Mutations in a nanobody directed at a DUF2268 domain-containing protein

Target, a DUF2268 domain-containing protein from Actinomycetes: MQLPRDPSNVAYALVAAFPTRLAGDVKSVLAVMPEARLAPTMPFEVEVQGETVAIPSRIYYEEPSPDSERPPLAGTQQVIWHCLYSRHSDGRVRQRHLEQIVASGEPWVVPFVVQLAGEYVLEIIEAIGRGLPGLAVPGSAQRRLYGEFIARNPAFFARTERRVVSYWSCYYRWKYGAFGTYPGYVLLEAFRAAVVEQVGAQWPRHTRTLLADAGEGPV

Starting nanobody: QVQLQESGGGLVQPGGSLRLSCSASGSDFSIIDSGWYRQALGKQRELVANIASNGFTDYIDSVKGRFTISRDNAKNMVYLQMNSLKPEDTAVYFCNADVILSPRTGEDEDYWGQGTQVTVSS

The site combined helical residues of the target, including R94, Y167 and Y171, with strand residue R58 and loop residues such as M42 and Y120. The nanobody met it mainly through CDR3. No experiments were performed, so all structures and binding effects are computational predictions. Residues are numbered sequentially along each chain. Each design was compared with the parent sequence, meaning the best nanobody up to that point.

Mutating S to W at position 102 in CDR3 was expected to make binding much weaker. The serine had only grazed target Y120, and the variant could not be placed reliably on the target. The large indole may not have fitted this part of the loop.

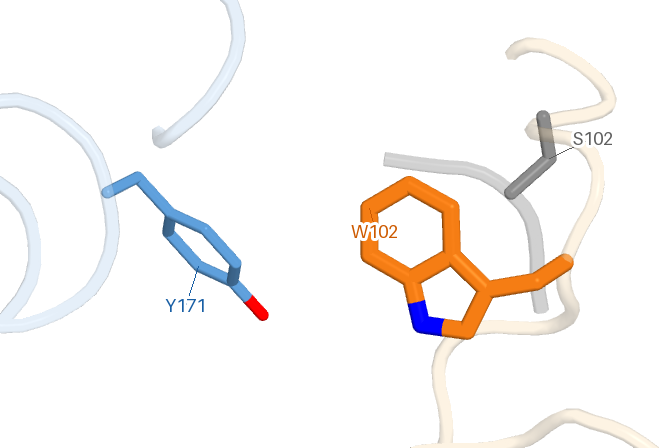
S to W at position 102, laid onto the parent's pose near target Y171, with the old side chain gray, the new one orange and target residues blue. Throughout, dashed lines are the polar contacts of just the one model drawn; only those that persist from model to model count as bonds in the text.

With T to Q at position 105 in CDR3, the predicted outcome was essentially no change. Glutamine kept the backbone hydrogen bond to target G91 but gave up threonine's packing against target R92. The pose shifted, costing hydrogen bonds at binder G106 and D108, although new packing by binder I32 and F56 may have compensated.

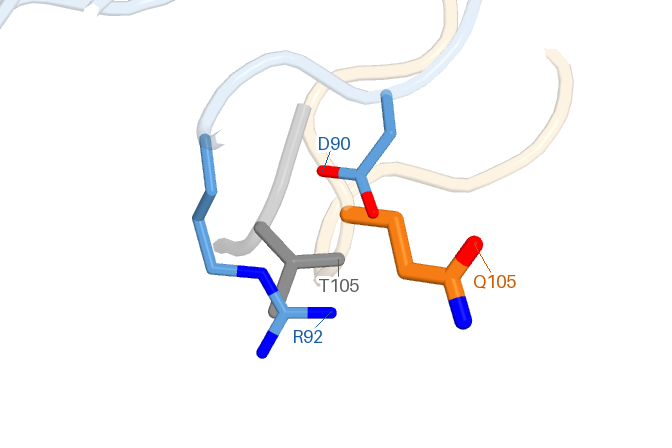
T to Q at position 105, with target D90 and R92.

Introducing E to Q at position 107 in CDR3 gave steady modelled binding. The glutamate had sat loosely beside target D90, whereas the neutral amide lay against it and formed a hydrogen bond. This apparently favorable contact brought no clear gain.

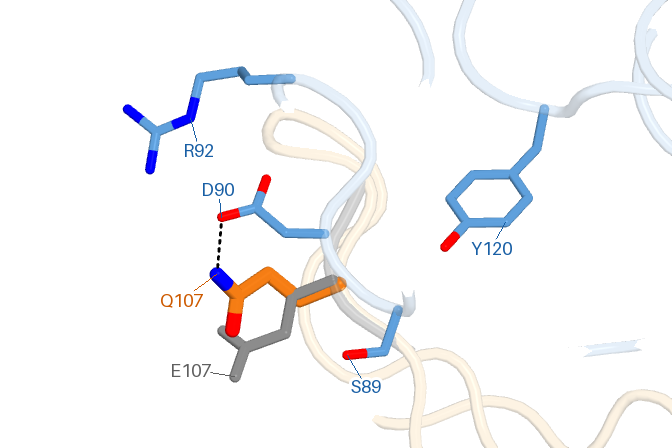
E to Q at position 107, with target S89, D90, R92 and Y120.

Together, I to A at position 32, S to T at position 53 and I to L at position 100 greatly weakened predicted binding. These residues, one in each CDR, had respectively contacted target Y167, hydrogen-bonded to target S166 and rested against target Y120 and Y171. No dependable pose emerged. Poorer packing on the tyrosines was a possible cause, but the mutations were not separated.

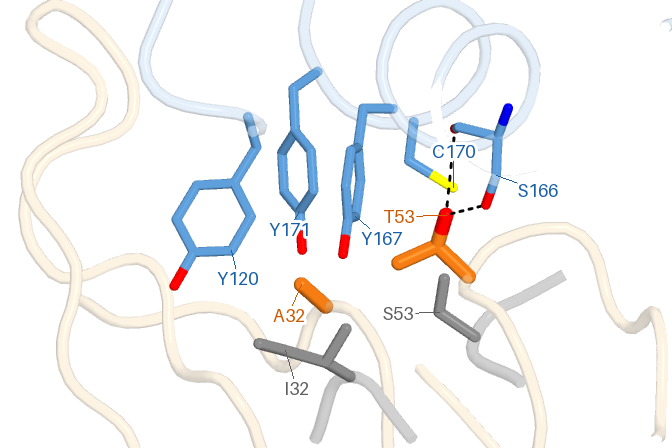
S to T at position 53 and I to A at position 32, with target Y120, S166, Y167, C170 and Y171.

By prediction, I to T at position 100, T to I at position 105 and D to L at position 110 made binding far weaker. These CDR3 residues had engaged the target at Y120 and Y171, at G91 and R92, and at T41 and Y60, respectively. The variant's placement was uncertain. A smaller, polar residue at 100 might suit aromatic neighbors poorly, though any of the mutations could have contributed.

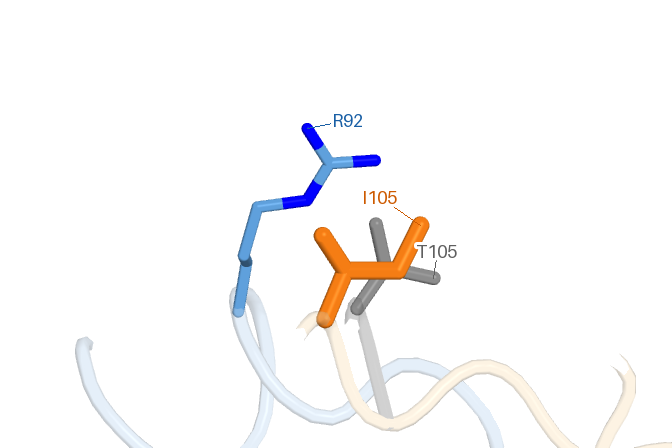
T to I at position 105, with target R92.

A design carrying G to F at position 106 in CDR3 was expected to bind more weakly. The glycine backbone had hydrogen-bonded to target G91, R94 and Y120, and with phenylalanine no trustworthy pose was found. Such a close backbone approach probably left little room for a ring.

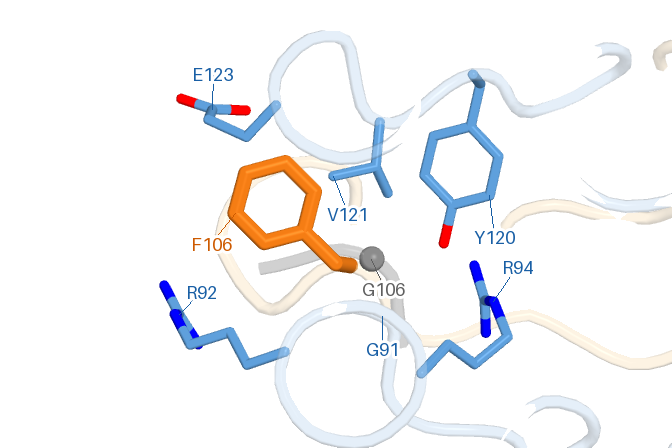
G to F at position 106, with target G91, R92, R94, Y120, V121 and E123.

For G to Y at position 106, the computed outcome was a decline. The binding mode was again unresolved, despite the added hydroxyl. Both results suggested that the backbone bonds relied on glycine's small size or conformational freedom.

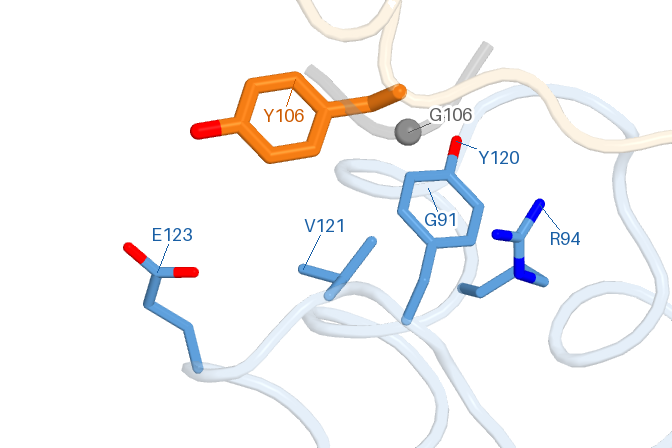
G to Y at position 106, with target G91, R94, Y120, V121 and E123.

Introducing S to R at position 30 in CDR1 and N to D at position 54 in CDR2 gave much tighter predicted binding. Where serine had hardly reached target Y171, arginine lay against both C170 and Y171. As the pose shifted, residue 54 moved from target S166 to R162, placing a negative charge beside an arginine-rich helix. Either mutation could have helped, and both were carried into the new parent sequence.

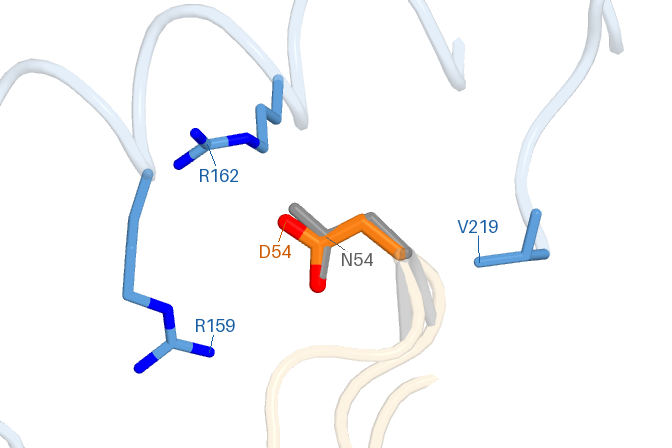
N to D at position 54, with the old binder laid onto the new pose and target R159, R162 and V219 drawn.

Combining D to L at position 33 in CDR1, F to R at position 56 in CDR2 and D to Q at position 108 in CDR3 weakened modelled binding. Leucine gained contact with target R163, but arginine lost the ring's packing against target R159 and brought positive charge near other arginines. Glutamine traded salt bridges with target R58 and R94 for hydrogen bonds. The pose shifted, and gains elsewhere, including a salt bridge from binder D98 to target R163, evidently did not offset the losses.

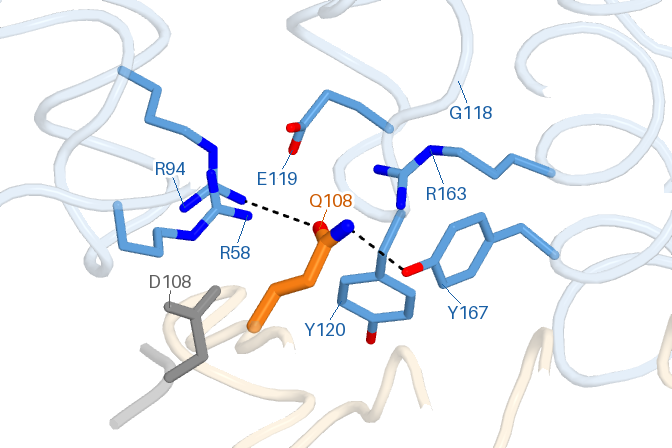
D to Q at position 108, with target R58, R94, G118, E119, Y120, R163 and Y167.

Alone, D to Q at position 108 made predicted binding far weaker. The nanobody adopted a different pose, without the salt bridges to target R58 and R94 or the backbone bond to target S89. Glutamine found other hydrogen bonds, but a neutral amide apparently could not replace a carboxylate between arginines.

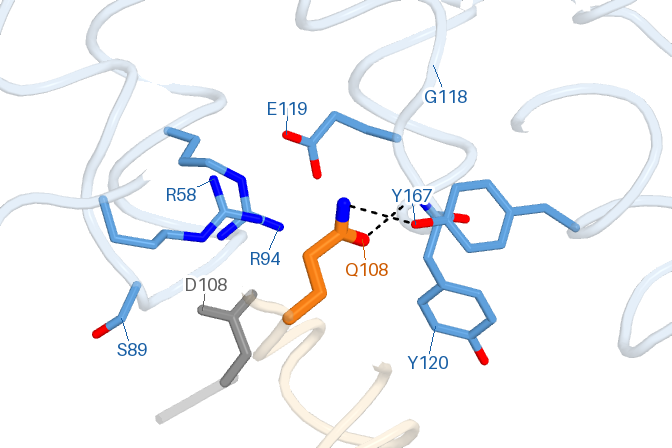
D to Q at position 108, with target R58, S89, R94, G118, E119, Y120 and Y167.

A design with R to Y at position 30, N to E at position 50 and N to G at position 96 was expected to bind less tightly. Tyrosine kept arginine's contacts and added target S166 and Y167. Residue 50 in CDR2 stayed against target M42, now putting a charge beside a nonpolar side chain, while residue 96 in CDR3 made no steady contact in either form. The pose shifted and binder D110 lost its backbone bond to target Y60, but the contacts did not single out a cause.

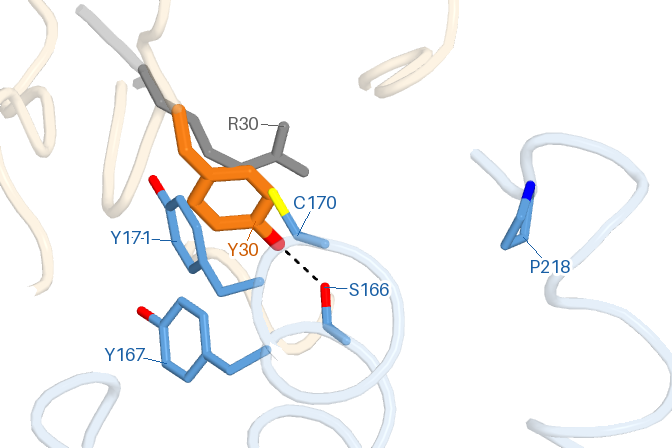
R to Y at position 30, with target S166, Y167, C170, Y171 and P218.

For R to M at position 30, I to M at position 32 and D to I at position 110, the computed outcome was an improvement. In CDR1, M30 added target Y167 to its contacts with C170 and Y171, and M32 reached target Y120 where isoleucine had only brushed Y167. Flexible, nonpolar methionines plausibly suited this aromatic surface. Binder I110 lost the backbone bond to target Y60 and made only light contact. All three mutations entered the parent sequence, their individual effects unknown.

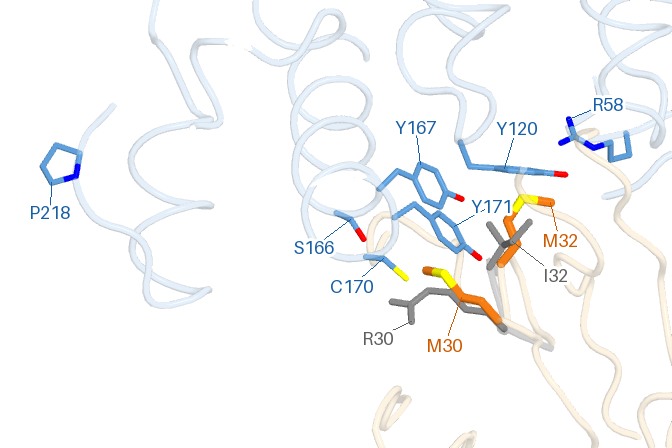
R to M at position 30 and I to M at position 32, with target R58, Y120, S166, Y167, C170, Y171 and P218.

Introducing T to R at position 105 left modelled binding about steady. Arginine lost threonine's backbone bonds to target G91 and R92, and binder G106 lost its bond to target R94. Binder R104 gained a backbone bond to target R92, perhaps in compensation. As with glutamine, the position tolerated a longer polar side chain.

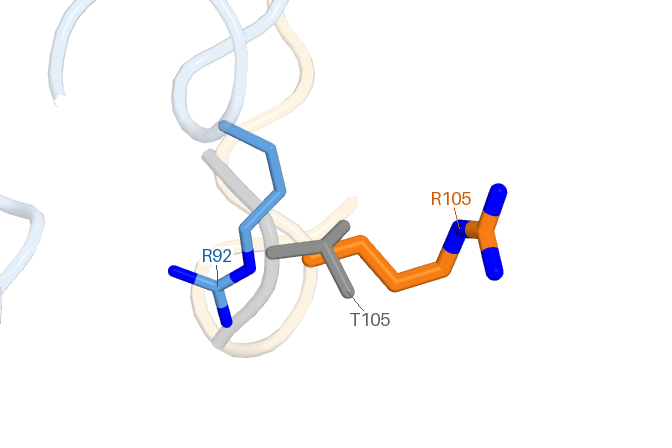
T to R at position 105, with target R92.

The mutation D to P at position 58 in CDR2 strengthened predicted binding and was carried forward. Both residues lay against target M42, so the contacts alone did not explain the gain. A nonpolar ring may have suited methionine better than a carboxylate did, or proline may have stiffened the backbone.

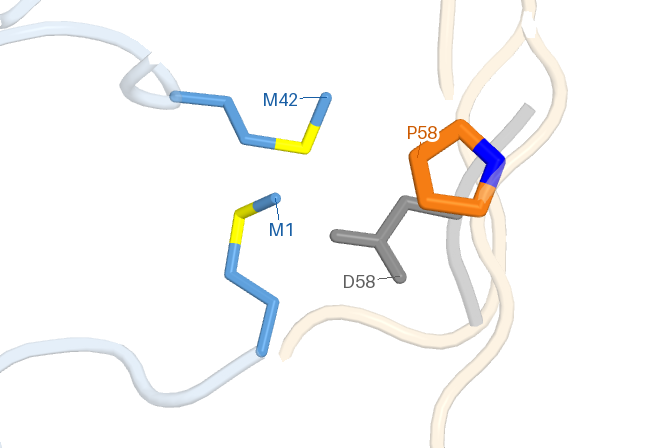
D to P at position 58, with target M1 and M42.

By prediction, D to E at position 54 made binding no different. In the parent sequence, the aspartate now formed salt bridges with target R159 and R163. Glutamate instead lay along target R159, R162 and R163, suggesting that an acid near this cluster sufficed without an exact pairing.

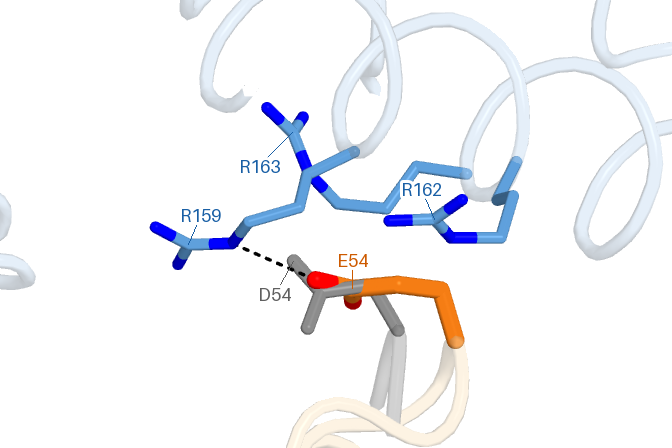
D to E at position 54, with target R159, R162 and R163.

With D to Q at position 108 and I to E at position 110, binding was expected to be much weaker. Glutamine kept hydrogen bonds to target S89 and Y120 but lost the salt bridges to R58 and R94. Isoleucine's packing against target Y60, present in this parent, gave way to glancing contact, and binder M32 lost target Y120. The result agreed with the earlier loss from glutamine at 108 alone, though residue 110 may have added to it.

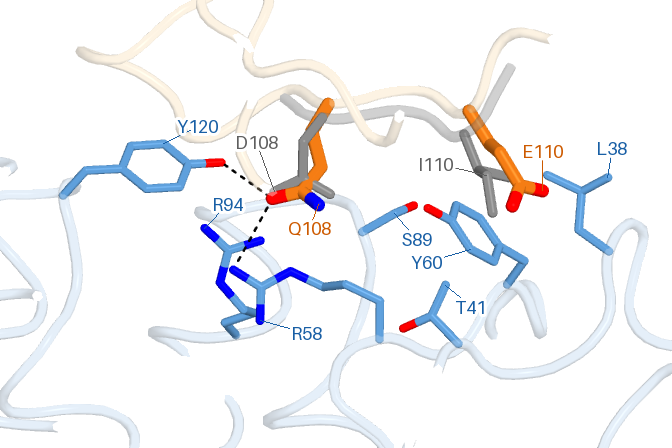
D to Q at position 108 and I to E at position 110, with target L38, T41, R58, Y60, S89, R94 and Y120.

The best design differed from the start by S to M at position 30, I to M at position 32, N to D at position 54, D to P at position 58 and D to I at position 110. It had a confidently modelled interface and was predicted to bind far better than the starting nanobody.

Final nanobody: QVQLQESGGGLVQPGGSLRLSCSASGSDFMIMDSGWYRQALGKQRELVANIASDGFTPYIDSVKGRFTISRDNAKNMVYLQMNSLKPEDTAVYFCNADVILSPRTGEDEIYWGQGTQVTVSS

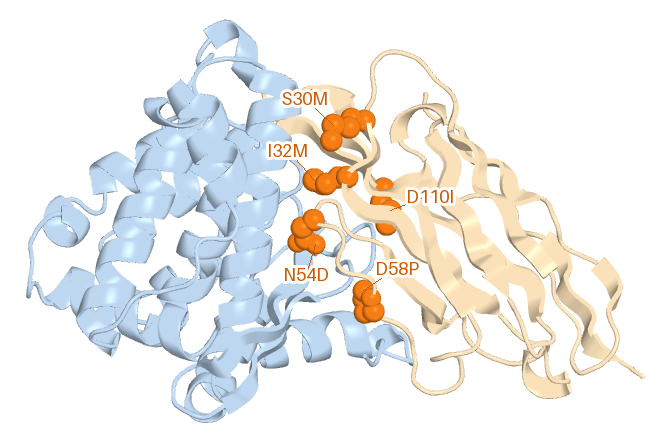
The whole final complex, with the target pale blue, the binder pale orange and side chains that differ from the start as orange spheres.

Overall, the predictions favored a CDR3 anchored by D108, charge-paired with target R58 and R94, and by G106, whose backbone bonded to target G91, R94 and Y120. They favored nonpolar side chains at binder positions 30, 32 and 100 against the target's Y120, Y167, C170 and Y171, and an acid at 54 near target R159 and R163, although the support came largely from combined mutations. Proline at binder position 58 was preferred to aspartate beside target M42, while positions 105 and 107 tolerated the polar replacements tried. The predictions argued against neutralizing binder D108 and against placing an aromatic ring at 106 or tryptophan at 102.